# A nanobody against a ricin B lectin domain

The surface covered by this nanobody was a patch of short strands and flanking loops on a ricin B lectin domain-containing protein from Dactylosporangium. It offered exposed aromatic rings, a pair of arginines, some acidic side chains and small nonpolar loop residues.

Target sequence: MVNAQSGLTIAVAGGATGNGGLIVQTGGSGRAQQWRVEDVGAGCYQLANAHSGMAMDNPGGSTGNGTQMQQWSFAPGNINQTWCFYEAGGGLYSIRNRASGLLLAVRAGSSGEGDAVQQWAGDPAAPQPSQSWRLVPA

Starting nanobody: QVQLVEYGGGSVQAGGYLRLSCVASGSISSFNYMGWYRQAPGKERELVASITDLGIINYADSVKGRFTISRDNAKNTVYLQMNSLKPEDTAVYYCAAAPRRRFAKFYWGQGTQVTVSS

Predicted complex (target, then binder):
Amino acid sequence: MVNAQSGLTIAVAGGATGNGGLIVQTGGSGRAQQWRVEDVGAGCYQLANAHSGMAMDNPGGSTGNGTQMQQWSFAPGNINQTWCFYEAGGGLYSIRNRASGLLLAVRAGSSGEGDAVQQWAGDPAAPQPSQSWRLVPA
Amino acid sequence: QVQLVEYGGGSVQAGGYLRLSCVASGSISSFNYMGWYRQAPGKERELVASITDLGIINYADSVKGRFTISRDNAKNTVYLQMNSLKPEDTAVYYCAAAPRRRFAKFYWGQGTQVTVSS
């Protein structure tokens, strides 16, 4: 997954393997930036980090704009860890958290290595560049 | 295939009300996202209200407290109740829906005109 604003991928900060490891954008490559996509139905998926085996998780099912995503022990069917993908045109996708309804995003204007991957309100049919992702095979 | 048809548009005076409905037909009968969008002349299309298959609702700030979205899954219909209408609500209103499918694309209605005169 590559962010359309920053050109950076999604990783667990510092290659952390424990619960609560923060999700960040990065320019590097490796297993901490690779995510296994698990189909859970309804057009939605759980995402497991290839390095840690943990799920991309919305902390506590937060509904707040700006909440940074974390990794957490993989829990099959947990809606905090469930992400719905939508075609937005031009090879881009929006990615909506099933628990909050908010889009996976980086902060507007963010392009820095290690900057937070968060959730933010948006239009899944016409996402802003900060909320738009290109899917790239590992 | 999915076809979306909007009903209920028209002209009203400021302070009035309208109820829009959008009926989905075709081979797809369930959607994980349905919403109402609008486009005023010279402006970009904007999300007005959305509702998910889990009942999570979002409203644009400009309509919050005046508009209510609901859905009837048995009829594959989404509604928009618009109260306390203002001239700035004048736009073409579109229905959109995303099926419960992998990497869903959005389907769009043809739109219905809402005109609010002062």

Residues are numbered sequentially along each chain, not by an antibody convention. Every structure and outcome here was computed rather than measured, so helping and hurting refer only to predicted binding.

At the start, binder residues N32, Y33, A98 and F106 gathered around target Y86. The binder's CDR2 loop met target R98, while its CDR3 backbone hydrogen-bonded to the backbone of target F85 and E87. Each step was made on the best design so far and compared with it.

## Around target Y86

Step 1 combined N32D in CDR1 with R102P in CDR3 and was expected to make little difference. Binder N32 had hydrogen-bonded to target Y86 and the backbone of target A42. Aspartate kept the Y86 contacts but exchanged the A42 bond for a salt bridge with target R96. Proline rested against target Y45, where arginine had made a hydrogen bond. Gains and losses may have cancelled, and neither change was kept.

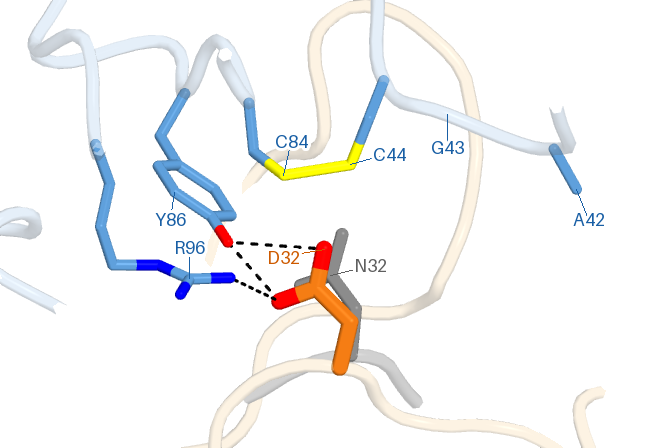
N32D near target A42, Y86 and R96, with the old side chain gray, the new one orange and the target's residues blue. These views use one predicted model apiece and draw its polar contacts as dashes; some don't hold up in repeat predictions, and the text doesn't count them.

Step 2, A98N with F106Y in CDR3, was expected to hurt badly. Both original side chains had lain against target Y86, and binder F106 also met target P124 and A125. The variant could not be placed on the target with confidence. Adding polar groups to these nonpolar contacts may have been costly, though neither change could be blamed alone.

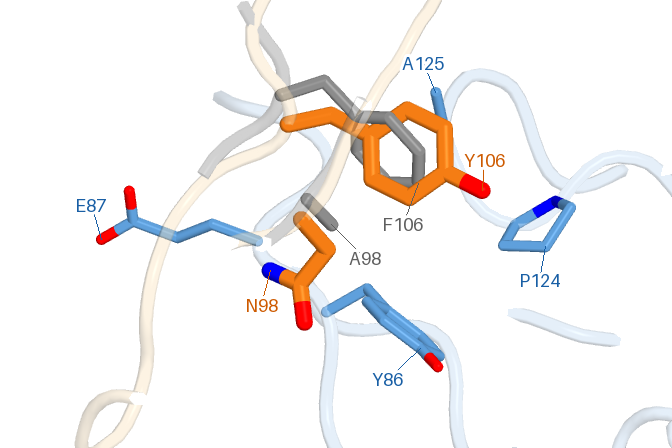
A98N and F106Y beside target Y86, E87, P124 and A125.

In step 3, the CDR1 changes N32S and Y33D were expected to do substantial harm. No reliable binding arrangement emerged. Serine may have been too short for asparagine's hydrogen bonds, while aspartate lacked the broad ring that binder Y33 had laid against target Y86 and P124.

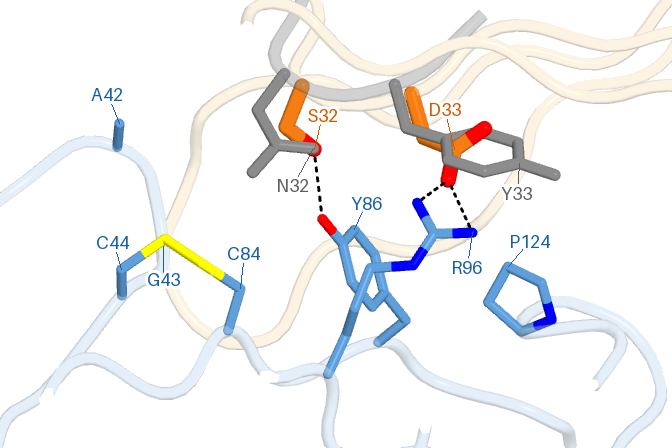
N32S and Y33D with target A42, Y86, R96 and P124.

Step 4 paired N32I with K105F in CDR3, and the pair was expected to hurt greatly. Isoleucine had no side-chain group to hydrogen-bond with target A42 or Y86, and phenylalanine removed a positive charge that had rested against target E87. Either loss could have mattered, but the modelled complex was too uncertain to show new contacts. The starting nanobody remained the best design so far.

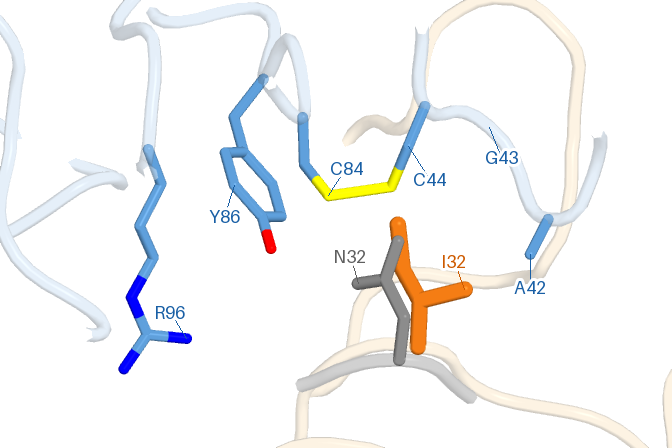
N32I among target A42, C44, C84, Y86 and R96.

## Near target R98 and Y45

L54I, in CDR2, was expected to have essentially no effect in step 5. Isoleucine lay against target R98 just as leucine had, suggesting that either branched hydrocarbon suited the arginine's long side chain. Leucine was retained.

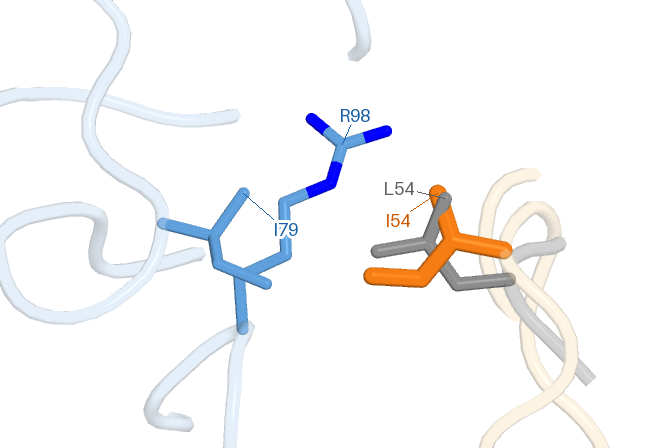
L54I beside target I79 and R98.

Step 6 made R101K in CDR3, which was expected neither to help nor to hurt. Both positive side chains only grazed target A42 and G43, so there was probably little to disturb. Binder L54 picked up a contact with target I79 without evident benefit, and the change was set aside.

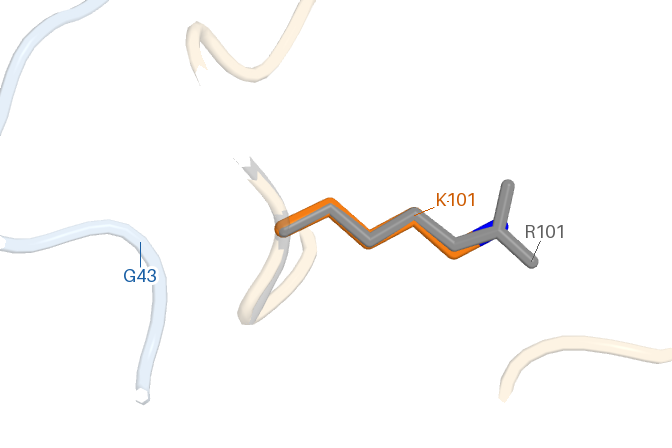
R101K next to target G43.

Step 7 introduced R100W and F103W into CDR3 and was expected to hurt severely. Binder R100 had touched target A42, close to the like charge of target R98. Binder F103 had nestled among target Y45, F85, Y93 and L135. The variant had no dependable placement, perhaps because one or both tryptophans were too bulky.

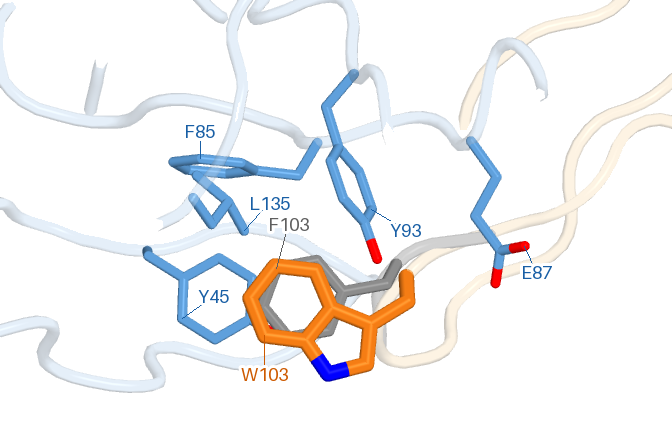
F103W among target Y45, F85, Y93 and L135.

F103N alone, in step 8, was expected to hurt a great deal. Its position on the target was unresolved, but this time the cost belonged to a single change. A small polar amide was probably a poor substitute for phenylalanine in that aromatic and aliphatic cluster. The starting design still stood.

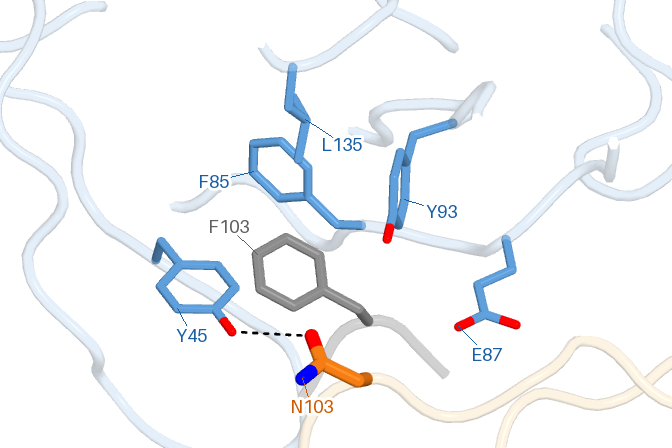
F103N with target Y45, F85, Y93 and L135.

## The target's arginines, R96 and R98

Step 9 joined N32M to D53W in CDR2, a combination expected to hurt heavily. It removed the amide that had bonded to target A42 and Y86, along with the carboxylate that had formed a salt bridge with target R98. Both replacements were larger and less polar, and no trustworthy complex was obtained to show how they fitted.

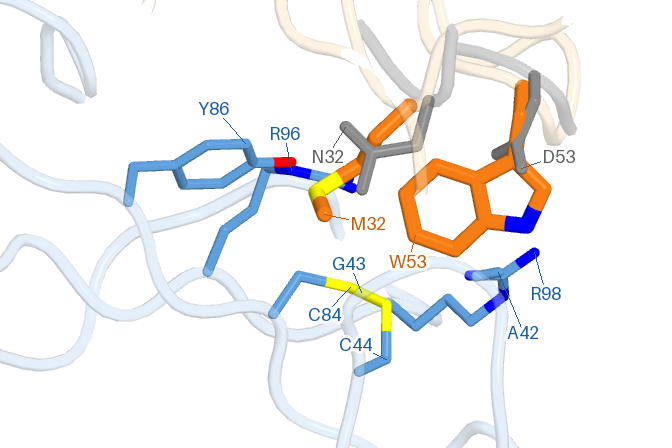
N32M and D53W laid onto the earlier design's pose, near target A42, Y86, R96 and R98.

In step 10, T52R in CDR2 was expected to be very damaging. Binder T52 had just reached target R96, and the arginine variant could not be positioned reliably. A long, positive side chain beside the target's arginines plausibly brought repulsion, crowding or both.

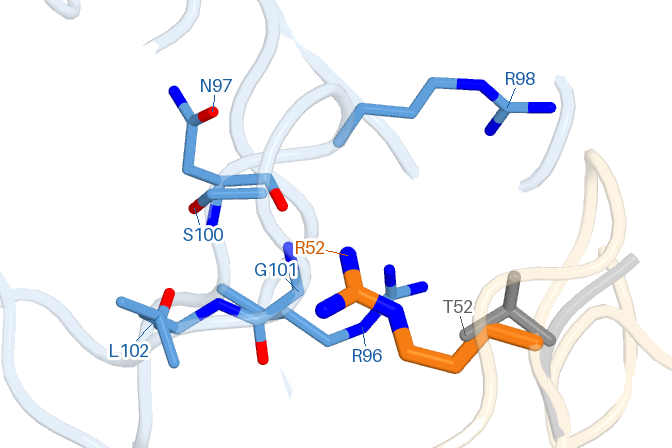
T52R laid onto the earlier design's pose, beside target R96, N97 and R98.

Step 11 made D53I and I56D in CDR2, which together were expected to hurt sharply. Binder D53 had paired with target R98, whereas binder I56 had only brushed the target stretch from R98 to G101. The new contacts could not be determined. Moving the negative charge along the loop apparently did not replace the salt bridge, although aspartate at 56 may have carried its own cost.

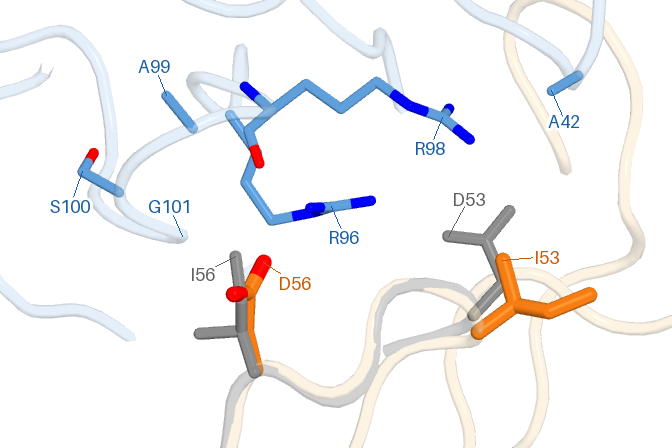
D53I and I56D laid onto the earlier design's pose, with target R96, R98, A99 and S100.

Step 12, T52D with R100S, was expected to help. Aspartate turned threonine's glancing contact with target R96 into a salt bridge. Serine preserved the contact with target A42 while removing a positive charge near target R98, and binder N32 gained a backbone hydrogen bond to target R96. Both changes plausibly suited this positive patch, though their shares were not separated. The variant became the best design so far.

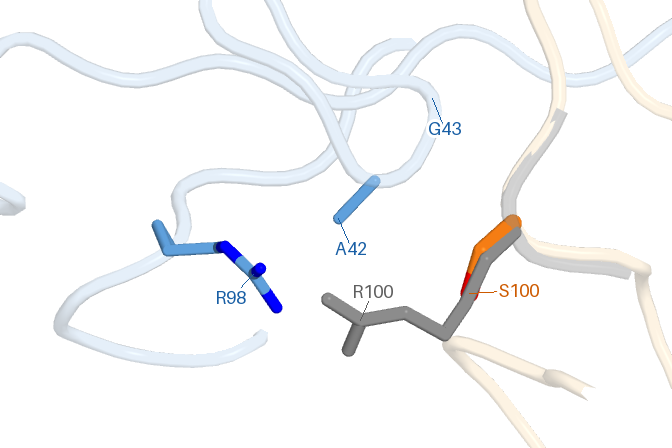
R100S near target A42, G43 and R98.

Step 13 combined N32D with the reversal D52T and was expected to hurt considerably. The salt bridge to target R96 passed from binder position 52 to position 32, which lost its hydrogen bond to target A42 and its backbone bond with R96. Binder S100 also lost contact with A42. A bridge from position 32 thus seemed a poor replacement for the earlier network, and binder N32 and D52 stayed.

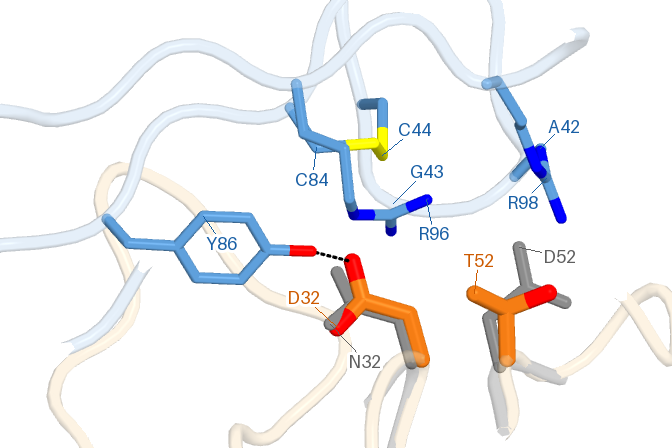
N32D and D52T with target A42, Y86, R96 and R98.

L54G was expected to hurt in step 14. Leucine had leaned on target R98, but glycine made no lasting contact, and the backbone bond between binder A104 and target F85 also disappeared. Taken with the tolerated isoleucine, this suggested that position 54 benefited from nonpolar bulk, although glycine may also have loosened the loop.

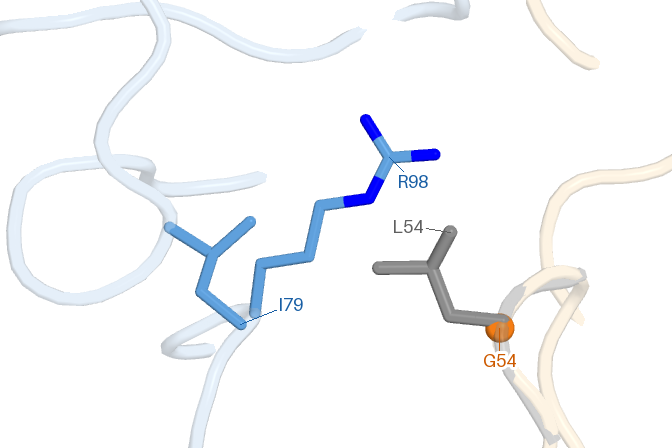
L54G beside target I79 and R98.

## Where CDR3 met the target's strands and loops

Step 15 made R102P on its own, and the change was expected to help. Arginine had by now been lying against target Y45, while proline only skimmed target G43 and Y45, so the contacts did not explain the gain. Proline restricts the backbone and may have steadied CDR3. Any such benefit in step 1 could have been masked by N32D or the different background. This time proline was carried forward.

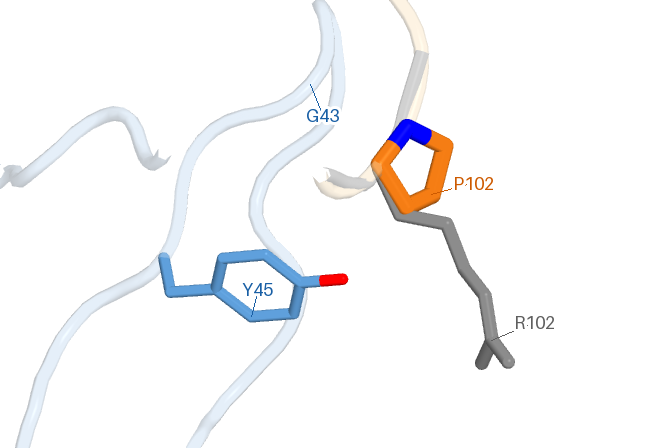
R102P next to target G43 and Y45.

Together, N32R and S100L were expected to hurt in step 16. Arginine kept the bond to target A42 and touched target C44, C84 and Y86, but lost the hydrogen bonds with target Y86 and R96. Leucine made less contact with A42 than serine had. The lost bonds, or a positive charge near R96, may have outweighed the added packing, and both changes were dropped.

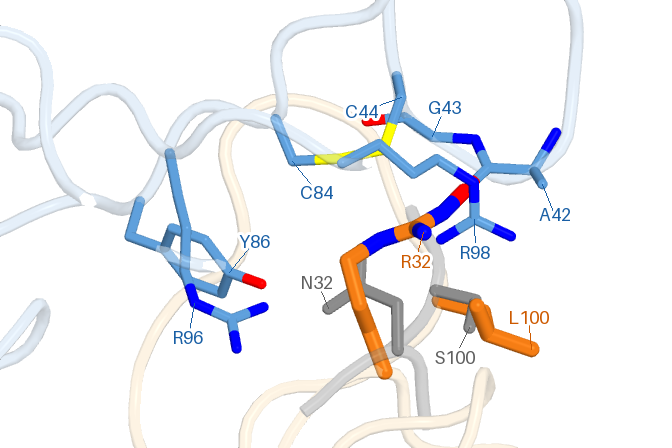
N32R and S100L among target A42, C44, C84, Y86 and R96.

Step 17 brought N58Y in CDR2 and A98Y in CDR3, a pair expected to help. Binder Y98 kept alanine's contact with target Y86 and added a hydrogen bond to the backbone of target E87. Binder position 58 went from brushing target S100, G101 and L102 to having no consistent partner. Elsewhere, binder D52 settled against target R96, binder N32 lost its backbone bond to R96, and binder F103 drew away from target Y45 and F85. The contacts made Y98 the likelier contributor, but no variant isolated it. Both changes entered the best design so far.

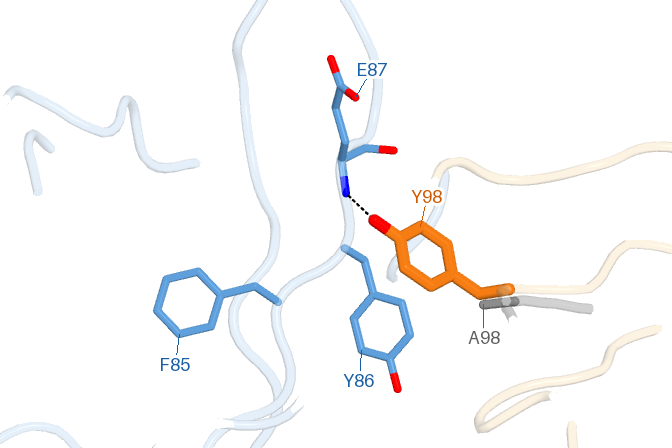
A98Y beside target F85, Y86 and E87.

In step 18, L54F with F106L was expected to hurt badly. Phenylalanine at binder position 54 kept the contact with target R98 and added target I79. Leucine at 106 retained target A125 but lost target Y86 and P124, and binder W108 also lost A125. Removing the ring that spanned those target residues was a plausible cause, though L54F could have contributed. Neither change was kept.

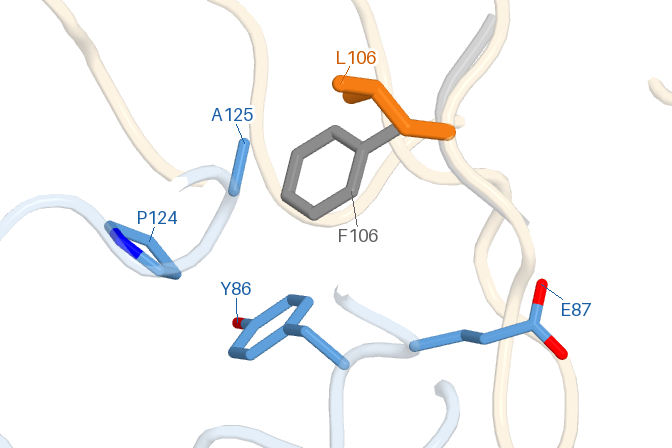
F106L with target Y86, E87, P124 and A125.

## The whole interface

The best design overall came from step 17 and carried T52D, N58Y, A98Y, R100S and R102P. Together these changes were expected to help greatly relative to the start, and the interface was predicted with confidence.

Final nanobody: QVQLVEYGGGSVQAGGYLRLSCVASGSISSFNYMGWYRQAPGKERELVASIDDLGIIYYADSVKGRFTISRDNAKNTVYLQMNSLKPEDTAVYYCAAYPSRPFAKFYWGQGTQVTVSS

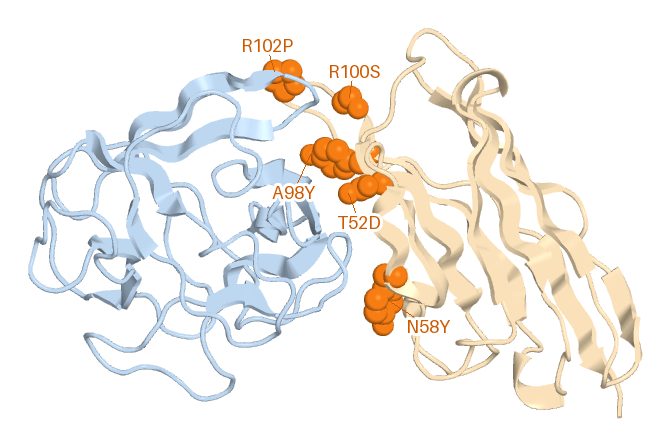
The whole final complex, with the target pale blue, the binder pale orange and the side chains that differ from the start as orange spheres.

The predictions favored a binder that surrounded target Y86 with aromatic rings at positions 33, 98 and 106, alongside a hydrogen-bonding asparagine at 32. The binder's framework extended this surface, with Y37 and L47 against target D123 and W108 against target A125. Opposite target R96 and R98, the favored binder had aspartates at 52 and 53, leucine or isoleucine at 54, and a small neutral serine at 100. Proline was favored at binder position 102 despite making little contact.

The predictions argued against arginine at binder position 52, glycine at 54 and asparagine at 103, although F103 was tested only in the starting background and was not among the final design's main contacts. With less certainty, because the changes came in pairs, they also argued against removing the binder's acids at 52 and 53 or its rings at 33 and 106.